Engineer: The target is a cysteine-rich CPCC domain-containing protein from Archangiaceae: MRREQLVRLIAREVVARRPPHEKLSGLYEYWGWDEDSPDWWRLPSSVRQEMLQRPGSPPKLWRSTYDTFFEIAEEEARKLVRNEALLAEARELGVEVDRVEGAPASAEPCPCCGFRTFEWRGEYDVCPVCSWEDDGGEDAFDDGPEKLARFSSPNHMTRAEYRRQYERQREEALHSGDPERLHKYERFPR

The starting design is a 65-residue minibinder: VRTVTEIEVDGARVRVIRRNFGTKLVIVRGDQNVVYFFRFVGSAYVISARNRSPEMDEIARRVMR

Co-folded model of the target and the binder:
């Protein structure tokens, strides 16, 4: 199975299991899409028409045609996930798959935790593993103590402090028996 | 997925990074590098930017129209 197909199947299953009232309450976050949105043309034509007729006025009644917004979001969330982690998730969801072909999109290491979670550095994205906000300094995971001691305004502390808090939280999660979630992404060696 | 265009405004290079869930502007002029975020929250954009200045705000406003 091609990786992109597996990710779509997982996303569809995840969204189908989500209660409609939860999806409806979140729909306002998507109702600002337009023809310049990269995945606009993936939306059902009825949804595109509705949004063009009622800009800024999200619906008050759920329709399954709105699932596409949430499916796209779940696909994006898995763009960098390792194939082994996708297979494990698919098995938990009851999605039939034997093999995955392809690789995660190319990504750079988070300067805090070292997991390959940034497709692009310096765009103020937030690391999905440690929540580090990437403001595009000349930061690297294997930086020395001087750079680790520099204050990070978006993260409200030094990278050394942030990394220490993250490592503590990770150790607590390992003792709770959920280590696979901590290895969802590829990691920078060292 | 994203769509990236590059334009020049008042001697600044602007990368317009259109994503499904918002638009980021990376504005570079001389030594300045400022990033703006325009997110959808219901019917409104939420703007978040670092190293803002009135000059950079004007550039961002002209780009976003």
């Amino acid at each position: 199975m091609r990786r992109e197909q597996l990710v779509r199947l997982i996303a569809r299953e995840v969204v189908a299991r989500r209660p409609p009232h939860e999806k409806l309450s979140g729909l306002y976050e998507y109702w600002g899409w337009d023809e310049d949105s990269p995945d606009w043309w993936r939306l059902p034509s009825s949804v595109r028409q509705e949004m063009l007729q009622r800009p800024g006025s999200p619906p008050k009644l759920w329709r399954s045609t709105y699932d596409t917004f949430f499916e796209i979001a779940e696909e994006e969330a898995r763009k960098l996930v390792r194939n082994e982690a996708l297979l494990a998730e698919a098995r938990e969801l009851g999605v039939e798959v034997d093999r995955v072909e392809g690789a995660p999109a190319s990504a750079e290491p988070c300067p805090c935790c070292g997991f390959r979670t940034f497709e692009w550095r310096g765009e103020y994205d937030v690391c999905p593993v440690c929540s580090w906000e990437d403001d595009g300094g000349e930061d690297a995971f294997d930086d020395g103590p001087e750079k680790l001691a520099r204050f990070s305004s978006p993260n409200h502390m030094t990278r050394a402090e942030y990394r220490r808090q993250y490592e503590r939280q990770r150790e607590e999660a390992l003792h709770s028996g959920d280590p696979e979630r901590l290895h969802k992404y590829e990691r920078f060696p060292r | 997925v994203r769509t990236v265009t590059e334009i020049e405004v008042d001697g600044a290079r602007v990368r317009v990074i259109r994503r499904n869930f918002g638009t980021k502007l990376v504005i570079v002029r001389g030594d300045q590098n400022v990033v703006y975020f325009f997110r959808f929250v219901g019917s409104a954009y939420v703007i978040s930017a670092r190293n803002r200045s009135p000059e950079m705000d004007e550039i961002a406003r002209r780009v976003m129209r």

Where do they meet?

Analyst: The binder's strands lie against the target's Trp120, Glu123, Tyr124 and Asp125, offering basic side chains to the two acids. Its loops reach a second patch, running from target Tyr28 to Asp39 and including the helix around Ala73. All structures and effects here come from computation, with no experimental measurement behind them.

Engineer: What does Arg2Lys do? The binder's Arg2, in a loop, lies against target Trp120 and forms a salt bridge with Glu123.

Analyst: Predicted affinity is about the same. Lysine keeps both contacts, so either long, positive side chain seems to serve. The start remains the working design.

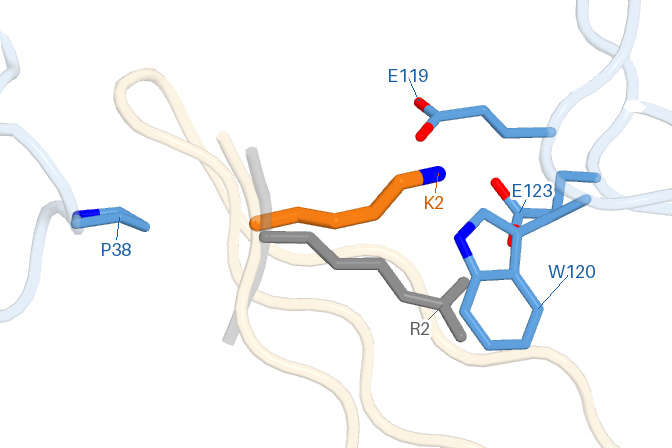
Arg2Lys, with the old side chain in gray, the new one in orange, and target residues including Trp120 and Glu123 in blue. Only one of the repeated predictions is pictured each time, with dashes for its possible hydrogen bonds; the text follows the consensus of the predictions, so the two can differ.

Engineer: And Asn20Leu? This loop asparagine touches target Trp33 and Asp39 and hydrogen-bonds to both.

Analyst: There is no clear change in predicted affinity, and Asn20 stays. Leucine gives up those contacts and rests on target Ile72, perhaps an even exchange of polar bonds for hydrophobic packing.

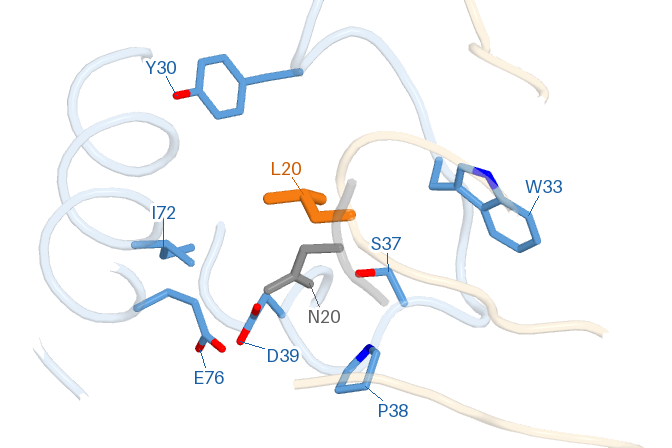
Asn20Leu among target Trp33, Asp39 and Ile72.

Engineer: How about Asn20Ile, replacing the same partner of target Trp33 and Asp39?

Analyst: That mutant is also expected to bind about as well, and is not kept. Isoleucine preserves the backbone hydrogen bond to target Trp33 and packs against Trp33, Ala73 and Glu76, which may offset losing Asp39.

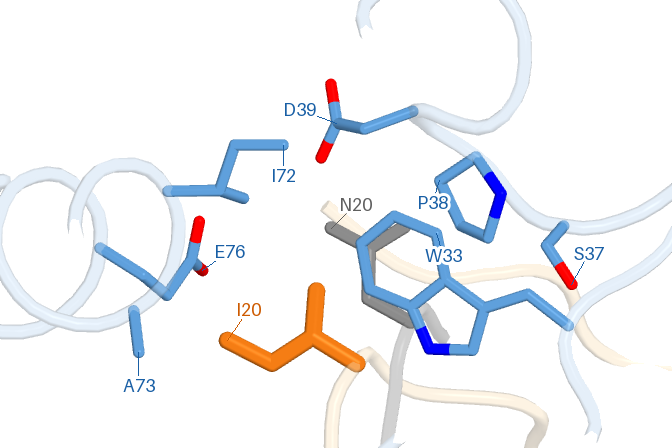
Asn20Ile with target Trp33, Asp39, Ala73 and Glu76.

Engineer: Phe37Trp changes a fourth-strand residue with no consistent target contact. What happens?

Analyst: Predicted affinity holds level, so Phe37 remains. Tryptophan finds no lasting partner either, and its larger ring apparently adds nothing to the interface.

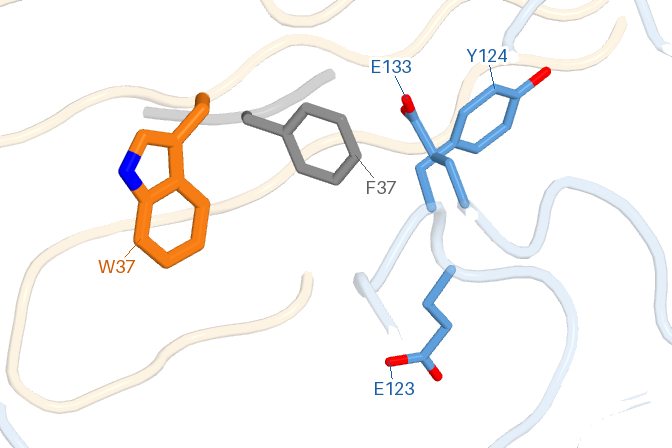
Phe37Trp shown with target Glu123, Tyr124 and Glu133.

Engineer: The binder's Val26, on the third strand, also lacks a regular contact. What about Val26Ile?

Analyst: This mutant is expected to be a stronger binder and becomes the working design. Isoleucine packs against target Glu123 and Tyr124. Its extra carbon probably spans a gap that valine leaves open, while keeping the branched shape that suits a strand.

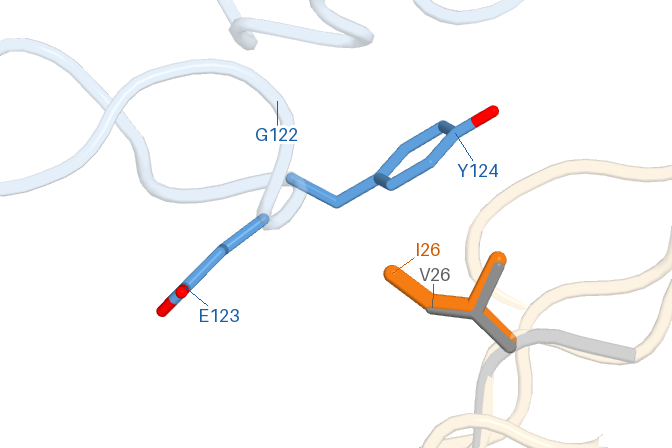
Val26Ile near target Glu123 and Tyr124, with the old binder laid onto the new pose.

Engineer: What comes of Arg2Trp? The arginine now lies against target Trp120 and Glu123, with its salt bridge intact.

Analyst: Predicted affinity is much lower, and Arg2 is retained. The mutant cannot be placed reliably on the target, so its contacts are unknown. Since lysine is tolerated, lost charge or the bulk of a rigid ring is a plausible cause.

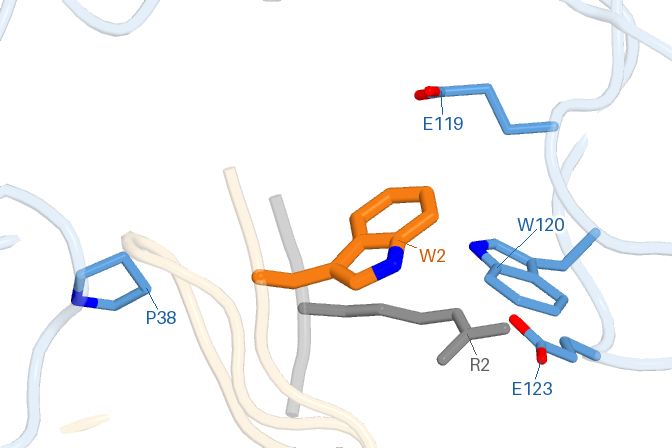
Arg2Trp with target Pro38, Trp120 and Glu123.

Engineer: Val41Asn alters a loop residue that leans on target Tyr28. How does it fare?

Analyst: Predicted affinity is higher, and Asn41 joins Ile26 in the working design. Asparagine still touches Tyr28, and binder Phe40 gains contact with target Tyr30. Other contacts disappear, including a salt bridge from binder Arg39 to target Glu29. The loop may settle more comfortably, but the contacts alone do not explain the gain.

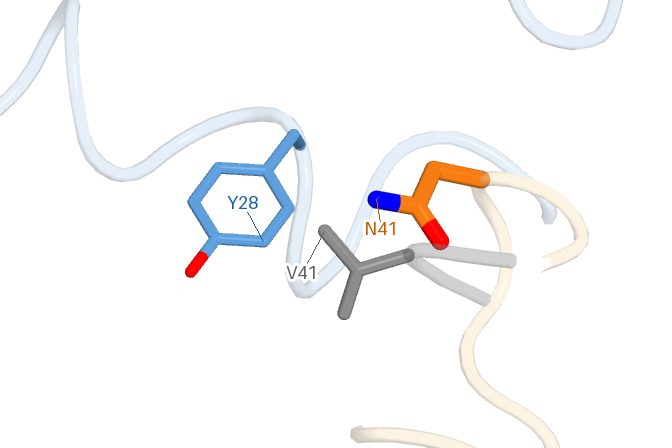
Val41Asn beside target Tyr28.

Engineer: And Phe21Asn? In this model the loop phenylalanine only grazes target Glu29 and Tyr30.

Analyst: A weaker binder is expected, so Phe21 stays. Asparagine makes only faint contact with target Glu29 and Trp33, while binder Phe40 loses target Tyr30 and binder Ser48 loses target Tyr124. The ring may support the surrounding interface more than its own contacts suggest.

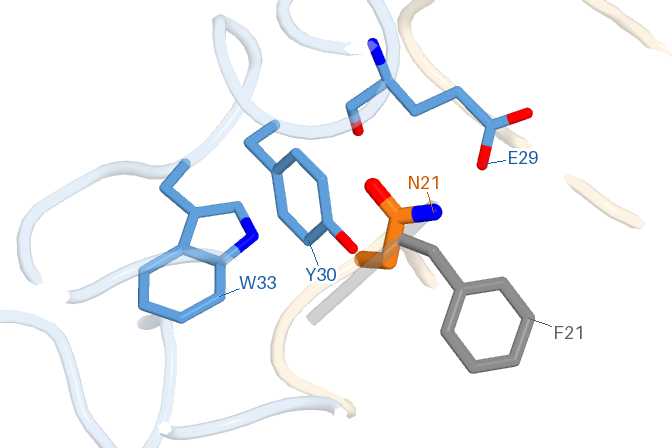
Phe21Asn with target Glu29, Tyr30 and Trp33.

Engineer: What does Ile26Asn do, where the isoleucine currently rests against target Glu123?

Analyst: It is expected to be a far weaker binder, and Ile26 is kept. Asparagine holds no stable contact with the target. Together with the valine comparison, this suggests that the position needs a nonpolar side chain with enough reach.

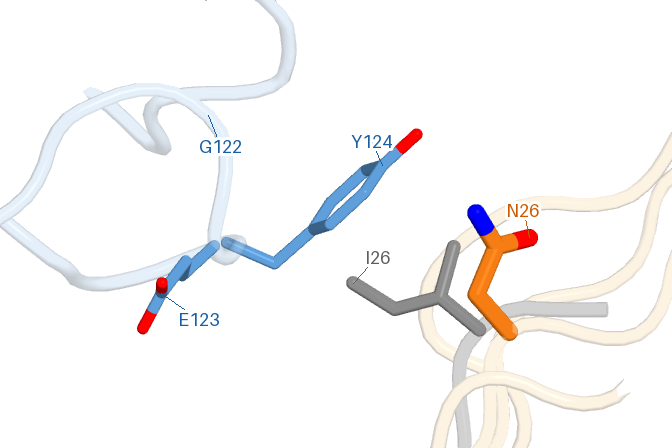
Ile26Asn with target Gly122, Glu123 and Tyr124.

Engineer: What about Asn20Met? The asparagine still touches and hydrogen-bonds to target Trp33 and Asp39.

Analyst: Predicted affinity is essentially unchanged, as is the working design. Methionine keeps the backbone bond to Trp33 and spreads across target Tyr30, Trp33, Ile72 and Ala73. Again, added packing seems only to compensate for the loss of Asp39.

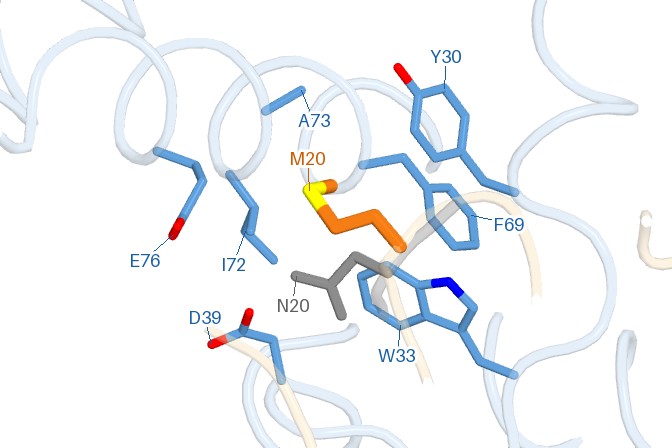
Asn20Met among target Tyr30, Trp33, Asp39, Ile72 and Ala73.

Engineer: Phe40Pro replaces a loop residue lying along target Tyr30, Trp31, Gly32 and Trp33. What is the result?

Analyst: The mutant is expected to be a stronger binder, and Pro40 is carried forward. Proline covers the same stretch except for Trp31. Elsewhere, binder Arg15 gains a hydrogen bond to the backbone of target Gly122, and binder Arg19 meets target Trp120. Proline restricts the backbone, so it may hold the loop in a shape that fits.

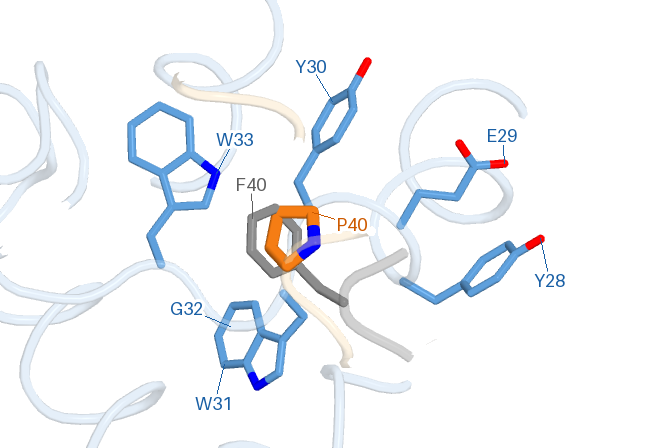
Phe40Pro along target Tyr30, Trp31, Gly32 and Trp33.

Engineer: And Arg15Asp? Besides that bond to Gly122, this second-strand arginine has a salt bridge to target Glu123.

Analyst: Predicted affinity falls sharply, so Arg15 remains. Aspartate has no steady partner, and binder Asn20 loses its hold on target Trp33. A short, negative side chain probably both forfeits the salt bridge and repels this acidic patch.

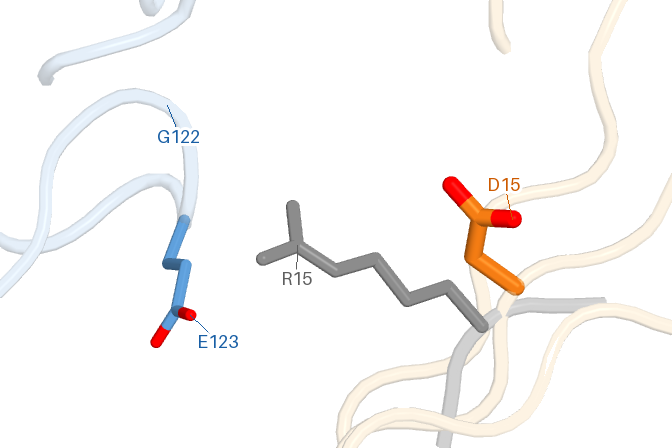
Arg15Asp with target Gly122 and Glu123.

Engineer: The binder's first residue sits against target Pro38. Does Val1Ser matter?

Analyst: Expected binding hardly moves, and Val1 stays. Serine just brushes target Pro38, Lys79 and Trp120, suggesting that packing at this chain end contributes little.

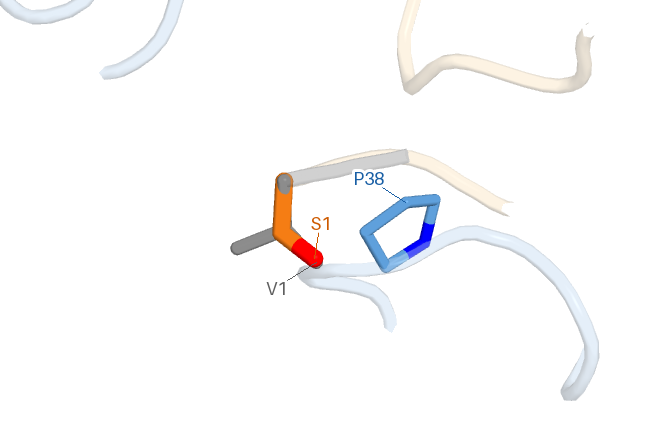
Val1Ser beside target Pro38.

Engineer: What about Phe21Ile? In the present working design, the ring nestles among target Tyr30, Trp33, Ile72, Ala73 and Glu76.

Analyst: Predicted affinity is lower, and the replacement is dropped. Isoleucine only skims Tyr30. With asparagine also unfavorable, the likely requirement is a broad aromatic ring, since hydrophobicity alone does not appear to suffice.

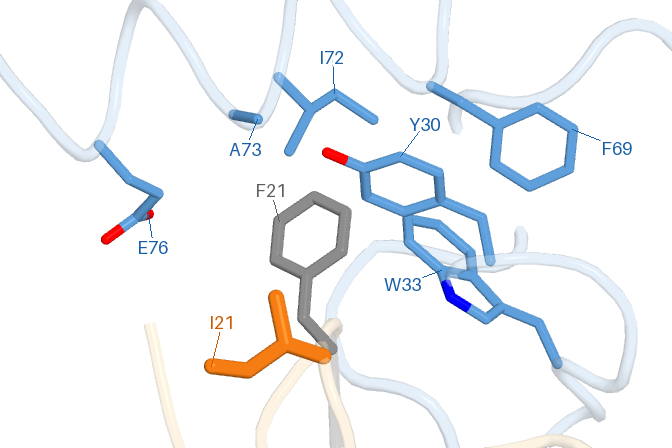
Phe21Ile among target Tyr30, Trp33, Ile72, Ala73 and Glu76.

Engineer: Arg39Asn changes a fourth-strand residue that rests on target Glu29. How does it compare?

Analyst: The two are about equal in predicted affinity, so Arg39 is left in place. Asparagine scarcely reaches Glu29, but binder Asn41 now packs there and shifts a backbone hydrogen bond from target Trp31 to Glu29, which may compensate.

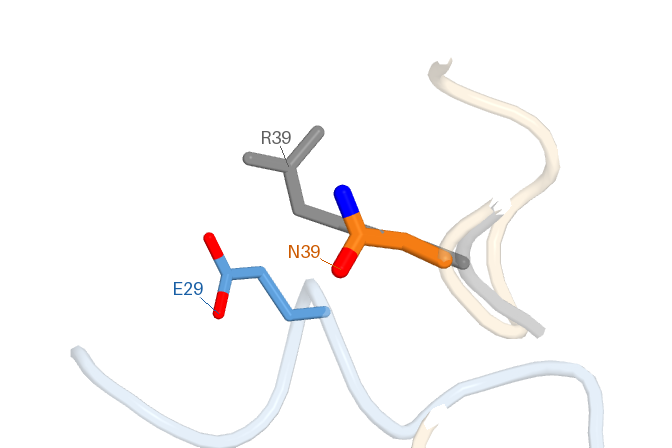
Arg39Asn beside target Glu29.

Engineer: And Asn20Val? The asparagine now touches target Trp33, Pro38 and Asp39, and hydrogen-bonds to Trp33, Asp39 and Glu76.

Analyst: This one is expected to be a weaker binder and is set aside. Valine touches Trp33 and Pro38 but makes none of those bonds. Unlike leucine, isoleucine and methionine, it does not reach the target helix bearing Ile72 and Ala73, so it may gain nothing in return. Those replacements sit in earlier designs, however, which limits the comparison.

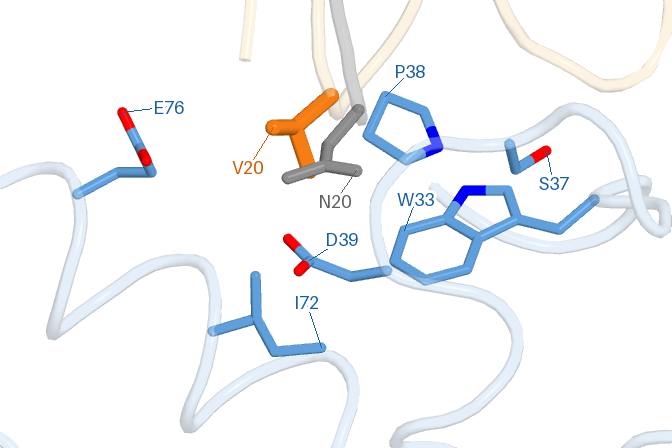
Asn20Val with target Trp33, Pro38, Asp39 and Glu76.

Engineer: Which design is best overall?

Analyst: It is Val26Ile + Phe40Pro + Val41Asn, with a confidently modelled interface and much higher predicted affinity than the start: VRTVTEIEVDGARVRVIRRNFGTKLIIVRGDQNVVYFFRPNGSAYVISARNRSPEMDEIARRVMR

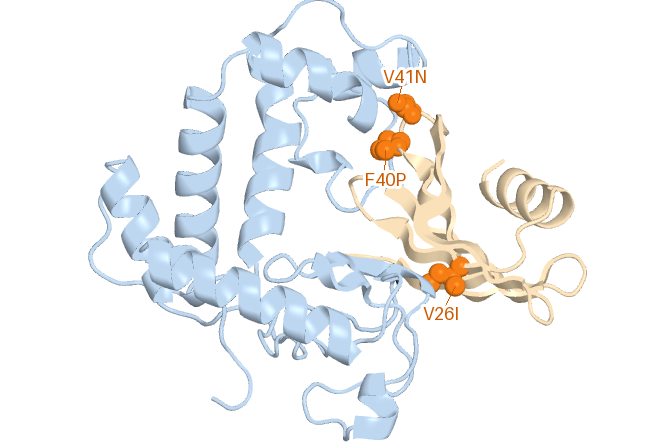
The final complex, with the target in pale blue, the binder in pale orange, and the side chains from Val26Ile + Phe40Pro + Val41Asn as orange spheres.

Engineer: What does this target want from a binder?

Analyst: The predictions favor positive charge facing target Glu123 and Asp125: arginine at binder position 15, and arginine or lysine at 2. Binder Arg19 and Lys24 also form salt bridges there, though no mutant tests them. Nearby, isoleucine at 26 gives the nonpolar reach to meet target Glu123 or Tyr124.

At the patch around target Tyr30 and Trp33, they favor phenylalanine at binder position 21, proline at 40 and asparagine at 41, which in the final model hydrogen-bonds to the backbones of target Tyr28 and Trp31. Position 20 accepts either hydrogen-bonding asparagine or a hydrophobic side chain long enough to reach the target helix. The replacements at 1, 37 and 39 make little difference.

The largest predicted losses come from aspartate at 15, tryptophan at 2 and asparagine at 26. Giving up the ring at 21 and placing valine at 20 are also disfavored.